# Mutating a minibinder against tellurite resistance protein TerB

The target was the tellurite resistance protein TerB from Myxococcota.

Target sequence: MLDFPIAELITPEEQVAVARAVAIMASRDNQVSDSERHFVEELMGQMMLLPEERDLVRREFSHPSDLSNVARSVQHREARIFLFYQAVCAALADNKIVDGEMDALLFLAEAFNFRREHATAFIAWVRDTLDLRERGQQLLIEM

Starting binder sequence: DEEEERVIRKIRSFQSEFVHYFRAGDEEGIERLLERIAEAAEENPAIRYFLYYLYYLLYYIYFLN

This is the structural model for those sequences.
Amino acid sequence: MLDFPIAELITPEEQVAVARAVAIMASRDNQVSDSERHFVEELMGQMMLLPEERDLVRREFSHPSDLSNVARSVQHREARIFLFYQAVCAALADNKIVDGEMDALLFLAEAFNFRREHATAFIAWVRDTLDLRERGQQLLIEM
Amino acid sequence: DEEEERVIRKIRSFQSEFVHYFRAGDEEGIERLLERIAEAAEENPAIRYFLYYLYYLLYYIYFLN
């Protein structure tokens, strides 16, 4: 997970909403990949979510809420950027964003009043950073 | 375990207060909060790490933005 200095600039309630949104997106095709489930669990741990909060997030895997409702509950810029970043990272957990995930990301960008060209550039940027990290890890293994 | 959870709840309460004062631009509120966190940190390493992280975060924000 990227060390983004924004994480502590949002409230615990906003952190729960971020985790819920990511879990909802992971659940959209009736199956949650092991990679996406693992991503959400790691995210909850890094944010130190309480047991009851983790239970709320996990319920989205089997009974996903409407993404628009969760997105509407997140109104501060820092929380919106953090949510969008985590959603992109989760979508890339399987190395490819499928059409349904891209639709959800673009929906979030519009709901958060991000310009579409900035959102698509940001998605590309996240993919590039993950690719670079993977290349660096591979070089360390070969060395 | 219950002790770890209690400490985590305290840290999250401090985080909520920090975000509130930070968004309001309430520098005096932040100073008073940091003093309260410092008192709690005297006997708790996890709270002490949180306090140091807040100082680092404030330095990062203040001098880089």

All structures and binding effects described here were computed with a model, not measured.

Step 1. The double mutation R9A/L57Y scored below the starting design, which served as the first reference. Binder Arg9 had rested against target Leu50 and formed a salt bridge with Glu52, while binder Leu57 had touched target Pro5 and Leu9. The variant could not be placed reliably on the target. Either the lost charge or the bulky tyrosine could have been responsible.

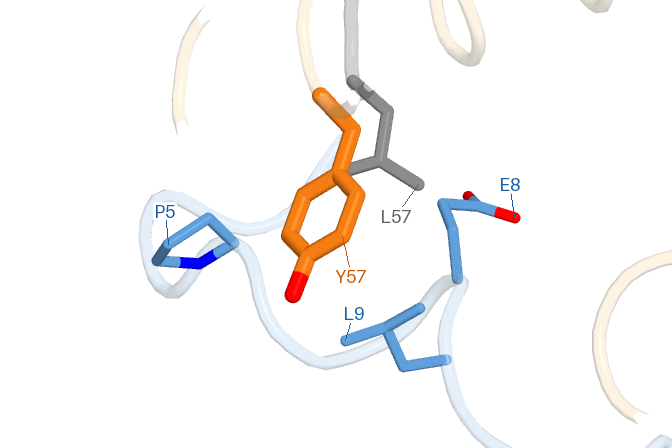
Close-up of L57Y, with the old side chain in gray, the new one in orange, and target Pro5, Glu8 and Leu9 in blue. Dashes in these pictures mark polar contacts in a single prediction; only those that persist from model to model count as bonds in the text.

Step 2. R23E was predicted to impair binding. Arg23, on the binder's first helix, had made a salt bridge with target Glu14 and hydrogen bonds to His76 and the backbone of Leu9. With glutamate there, no dependable binding mode emerged. A carboxylate cannot donate hydrogen bonds as arginine does, and it would probably repel Glu14.

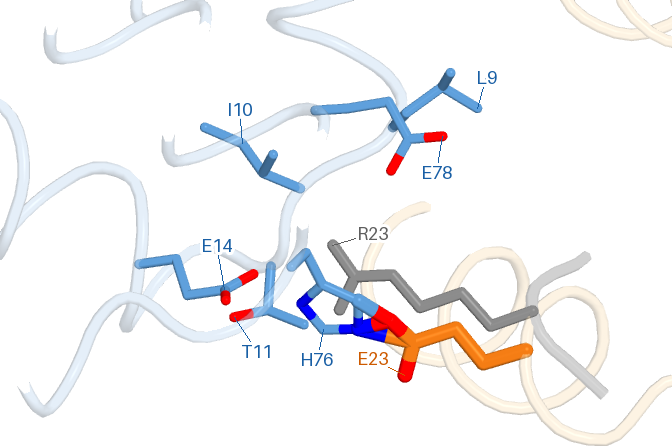
R23E beside target Leu9, Glu14 and His76.

Step 3. With R23H, predicted affinity was lower than for the reference, and the binder's placement was again uncertain. Histidine is shorter than arginine and mostly neutral, so it probably could not reach the target's Leu9 backbone while also pairing with Glu14. Simply avoiding a negative charge did not seem to be enough.

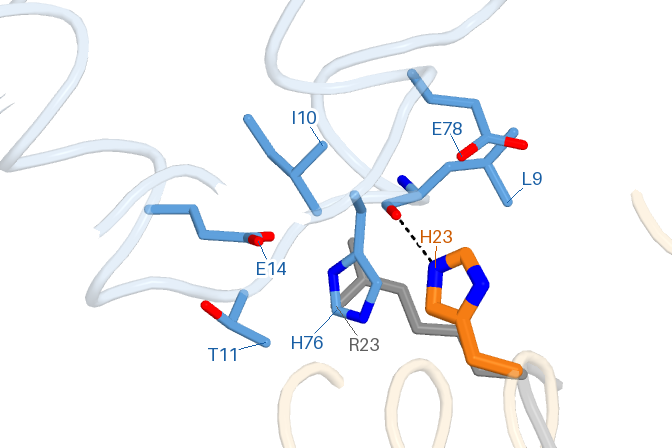
R23H with target Leu9, Glu14 and His76 nearby.

Step 4. Q15L/L57T was predicted to improve binding and became the new reference. On the first helix, binder Leu15 gave up glutamine's hydrogen bond to the target's Ile10 backbone, but lay against Glu8 as well as Pro12. On the third helix, binder Thr57 kept the contacts with target Pro5 and Leu9 and added Glu8. Elsewhere, binder Arg12 gained a hydrogen bond to the target's own Gln15, binder Tyr56 and Tyr60 picked up target Pro5 and Phe4 respectively, and binder Tyr53 lost its hydrogen bond to Glu8. Both helices may have settled more snugly, though neither mutation could be credited alone.

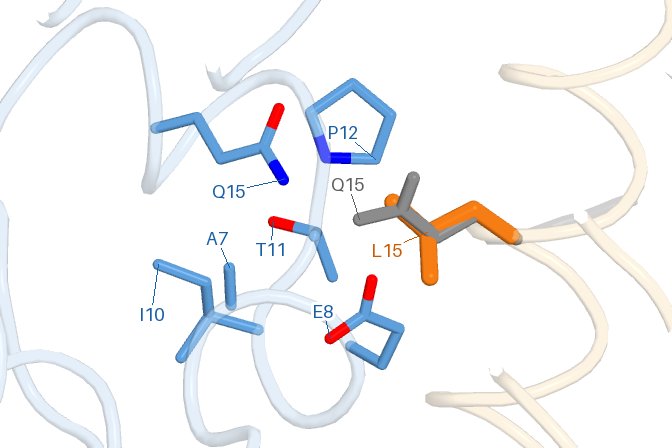
The binder's Q15L among target Glu8, Ile10 and Pro12.

Step 5. L15V was expected to reduce affinity. Where leucine had leaned on target Glu8 and Pro12, valine only grazed Ile10 and Pro12. Binder Tyr56 and Thr57 also lost touch with target Pro5, and Thr57 with Glu8. The shorter side chain probably could not span the gap, with effects that spread to the third helix.

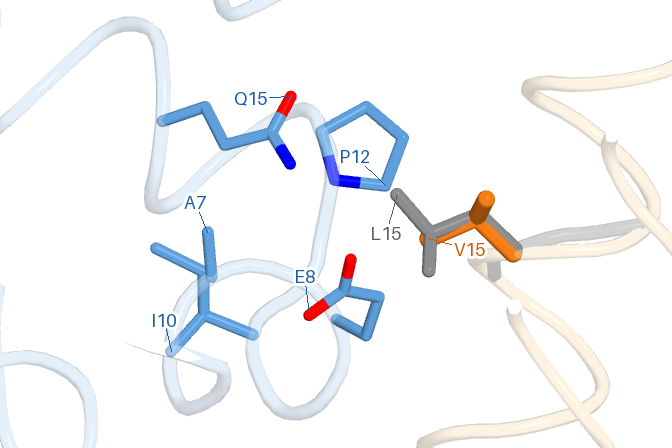
L15V next to target Glu8, Ile10 and Pro12.

Step 6. Y53K scored above the reference and was carried forward with Q15L/L57T. Tyr53, on the binder's third helix, had by then been making only marginal contact with target Glu8. Lysine lay along that glutamate and formed a salt bridge with it. A flexible chain with a positive tip suits an acidic neighbor, which likely explained the gain.

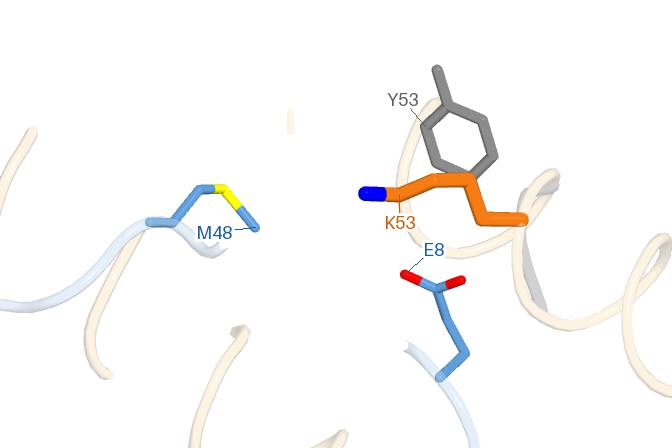
Y53K with target Glu8 and Met48.

Step 7. R23E/Y60F was predicted to destabilize the complex severely, and no reliable arrangement of the two proteins was found. Binder Arg23 had held target Glu14 and the Leu9 backbone, while binder Tyr60 had covered target Phe4 and Pro5. The charge reversal was the likelier culprit, having already fared poorly alone, but the effect of removing the tyrosine hydroxyl was not isolated.

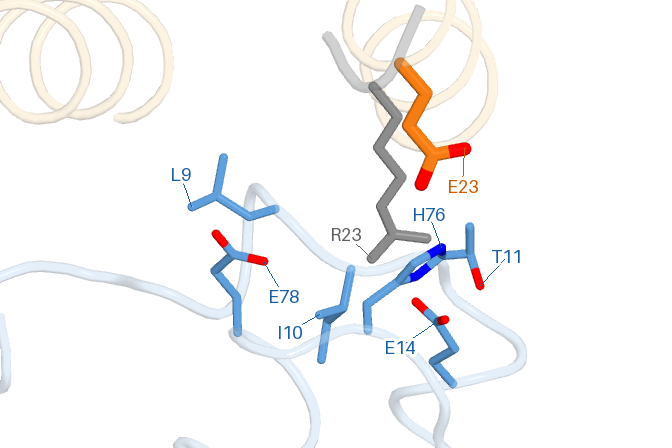
R23E and the surrounding target residues, including Leu9, Glu14 and His76.

Step 8. K10Q left predicted affinity about the same and was not kept. Neither lysine nor glutamine at this first-helix position made a lasting contact with the target. A hydrogen bond that the reference made from binder Tyr56 to the target's Asp3 backbone disappeared, which suggested that this bond mattered little.

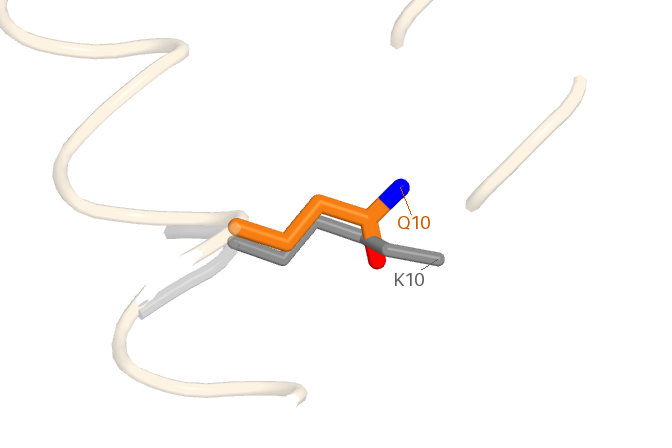
K10Q, with no target residue close enough to be drawn.

Step 9. Predicted affinity was lower with L15M. Methionine kept the binder's contact with target Pro12 but lost the one with Glu8, and the bond from binder Tyr56 to target Asp3 was absent again. Hydrophobic character alone appeared insufficient here, and leucine's forked end may have filled the space better than an unbranched chain.

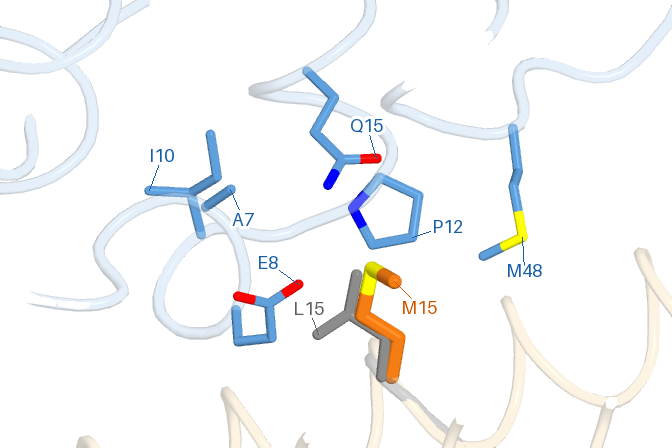
L15M near target Glu8, Pro12 and Met48.

Step 10. T57M scored below the reference. Methionine still touched target Glu8 and Leu9, but no longer Pro5. Binder Lys53 stopped packing against Glu8, and binder Tyr56 lost its contacts with target Asp3 and Pro5. The longer side chain may have propped the third helix away from the target, where compact threonine had let it lie close.

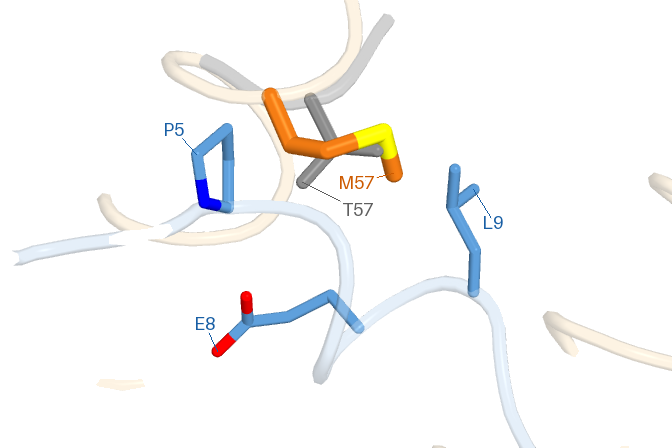
T57M alongside target Pro5, Glu8 and Leu9.

Step 11. The charge reversal R9E was predicted to impair binding. The binder's new glutamate still rested on target Leu50, but the salt bridge with Glu52 was gone. Because the packing survived, the result pointed to charge as the cause, with an attractive pair replaced by two acidic groups.

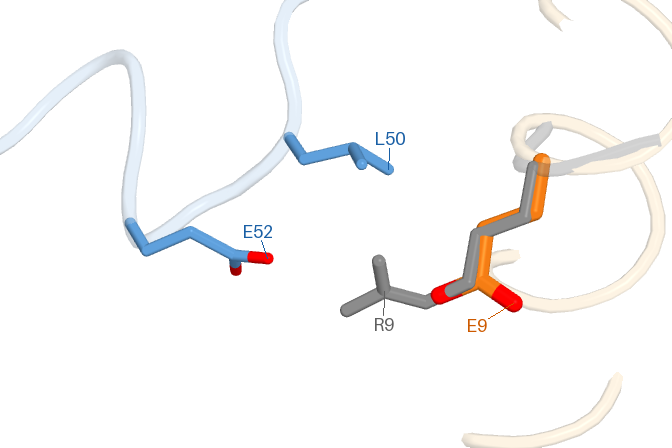
R9E with target Leu50 and Glu52.

Step 12. K53N was expected to reduce affinity. Asparagine stayed in contact with target Glu8 but could not form lysine's salt bridge, and binder Tyr56 lost its bond to target Asp3. Since that bond had seemed dispensable in step 8, the missing charge was the more plausible explanation. Both neutral residues seen at binder position 53, tyrosine and asparagine, scored below lysine.

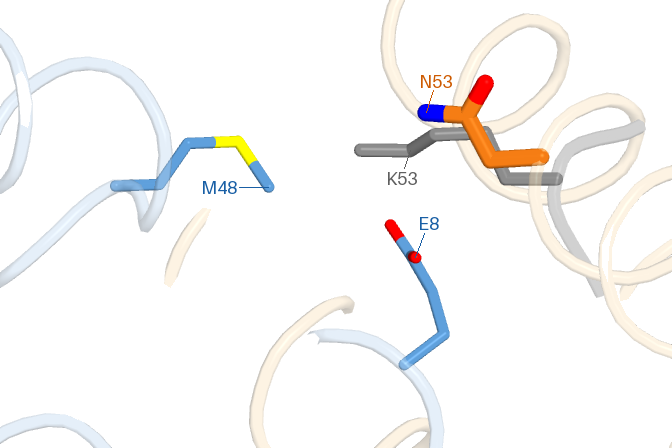
K53N beside target Glu8 and Met48.

Step 13. R12E/R23E scored far below the reference and yielded no trustworthy model of the complex. Binder Arg12 had been a hub: it formed a salt bridge with target Glu53, hydrogen-bonded to target Gln15 and the backbones of Pro12 and Met47, and lay against Pro12, Leu49 and Leu50. Reversing both arginines presumably set negative charges against target Glu53 and Glu14, although the share due to R12E could not be separated.

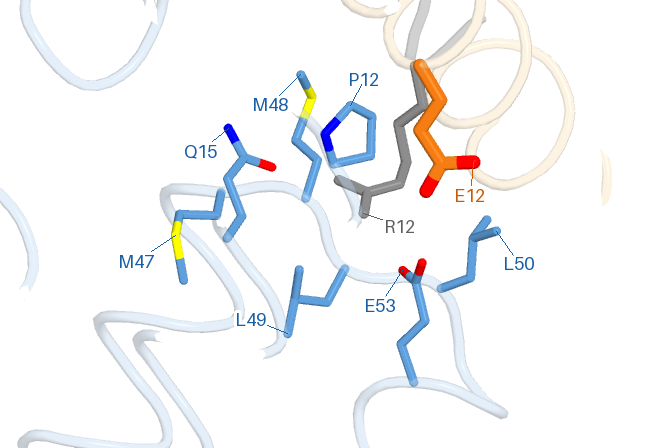
R12E, with the variant laid onto the earlier design's pose, among target Pro12, Gln15, Met47, Leu49, Leu50 and Glu53.

Step 14. For L15Y/Y60V, predicted affinity was much lower. Binder Tyr15 made hydrogen bonds to the target backbone from Ala7 through Ile10 and touched Glu8, Ile10 and Pro12, while binder Arg12 gained target Met48. However, binder Val60 merely brushed target Pro5, where tyrosine had covered both Phe4 and Pro5. Packing was also lost between binder Ile8 and target Leu50, and from binder Lys53 and Leu54 to target Glu8. The new hydrogen bonds apparently did not offset these losses, which could have stemmed from either mutation.

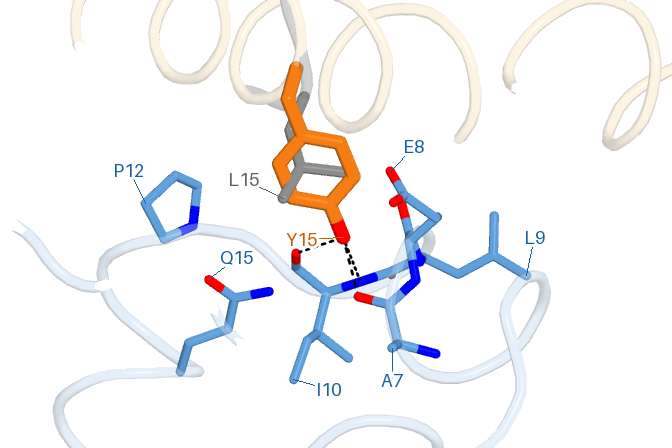
L15Y with target Ala7, Glu8, Leu9, Ile10 and Pro12.

Step 15. L15I/S16T was predicted to destabilize the complex greatly. Binder Leu15 and Ser16 had both sat against target Pro12, and their replacements made only glancing contacts. The binder also lost the packing of Ile8 on target Leu50 and of Lys53 on target Glu8, along with the hydrogen bond from Arg12 to target Gln15. Isoleucine and threonine both branch next to the backbone, which is less favorable in a helix and may have hindered a close approach to Pro12.

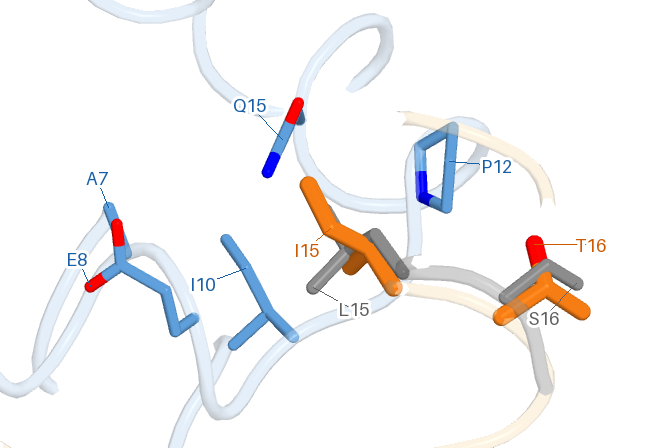
L15I/S16T near target Glu8, Ile10, Pro12 and Gln15.

Step 16. I8F scored about level with the reference, which stayed in place. On the binder's first helix, isoleucine had touched target Met48 and Leu50, whereas phenylalanine touched only Met48. This nonpolar patch seemed to accept either side chain, with no advantage from the larger ring.

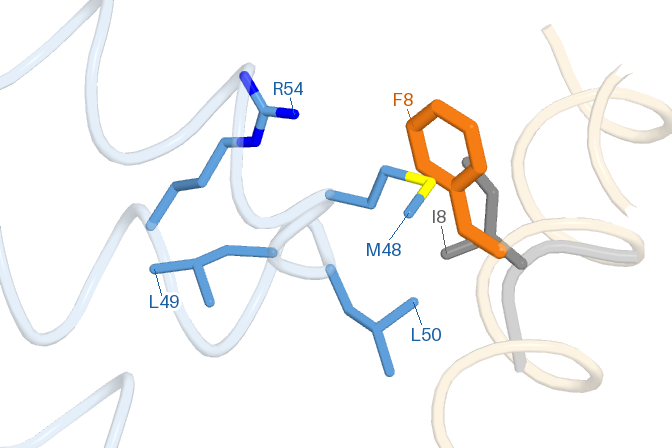
I8F next to target Met48, Leu49 and Leu50.

Step 17. F22I was expected to enhance affinity and was adopted. Phe22, on the binder's first helix, had rested against target Leu9, while the smaller isoleucine hardly reached it. The contacts did not explain this gain.

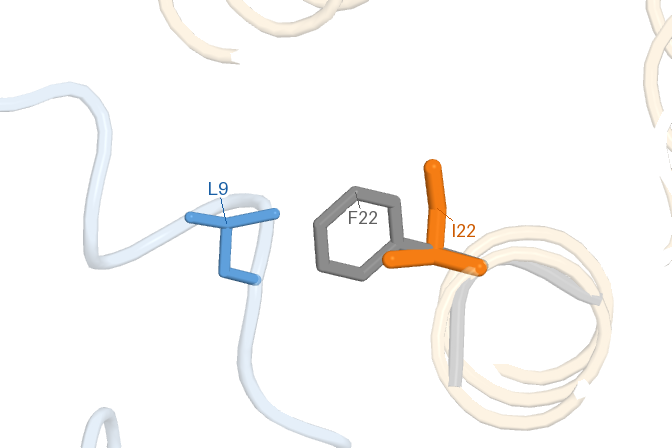
F22I with target Leu9.

The best design overall carried Q15L/F22I/Y53K/L57T. It scored far above the starting design, and its interface was predicted with confidence.

Final binder sequence: DEEEERVIRKIRSFLSEFVHYIRAGDEEGIERLLERIAEAAEENPAIRYFLYKLYYTLYYIYFLN

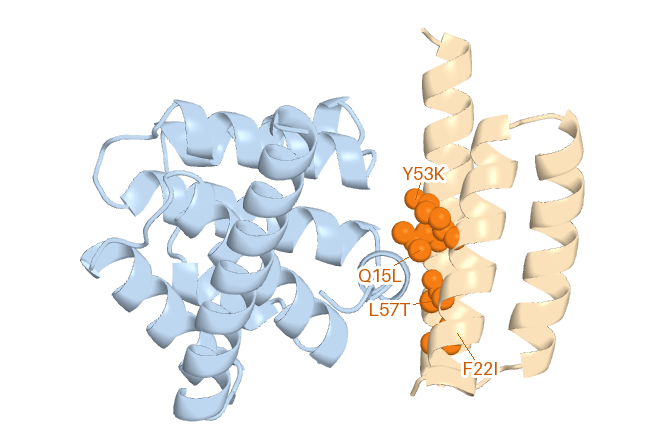
The whole final complex, with the target in pale blue, the binder in pale orange, and the side chains that differ from the start as orange spheres.

Against this target, the predictions favored a binder that met acidic residues with long, positively charged side chains. On the first helix, binder Arg9, Arg12 and Arg23 paired with target Glu52, Glu53 and Glu14 respectively, and the latter two arginines also bonded to the target backbone. On the third helix, binder Lys53 paired with target Glu8.

Between these charges, the predictions favored a close fit to the target stretch from Phe4 to Pro12. On the binder, that meant leucine over valine or methionine at position 15, compact threonine over methionine at 57, and isoleucine over phenylalanine at 22. Binder Ser16 and Tyr60 looked worth keeping, though each was changed only alongside another residue, and position 8 accepted either hydrophobic residue tried. Binder Val19, Leu54, Tyr56 and Ile61 added packing but were never varied. The changes to avoid, by these predictions, were removing or reversing the positive charges that faced the target's glutamates, and introducing side chains that loosened the surrounding packing, even when the variant offered new hydrogen bonds.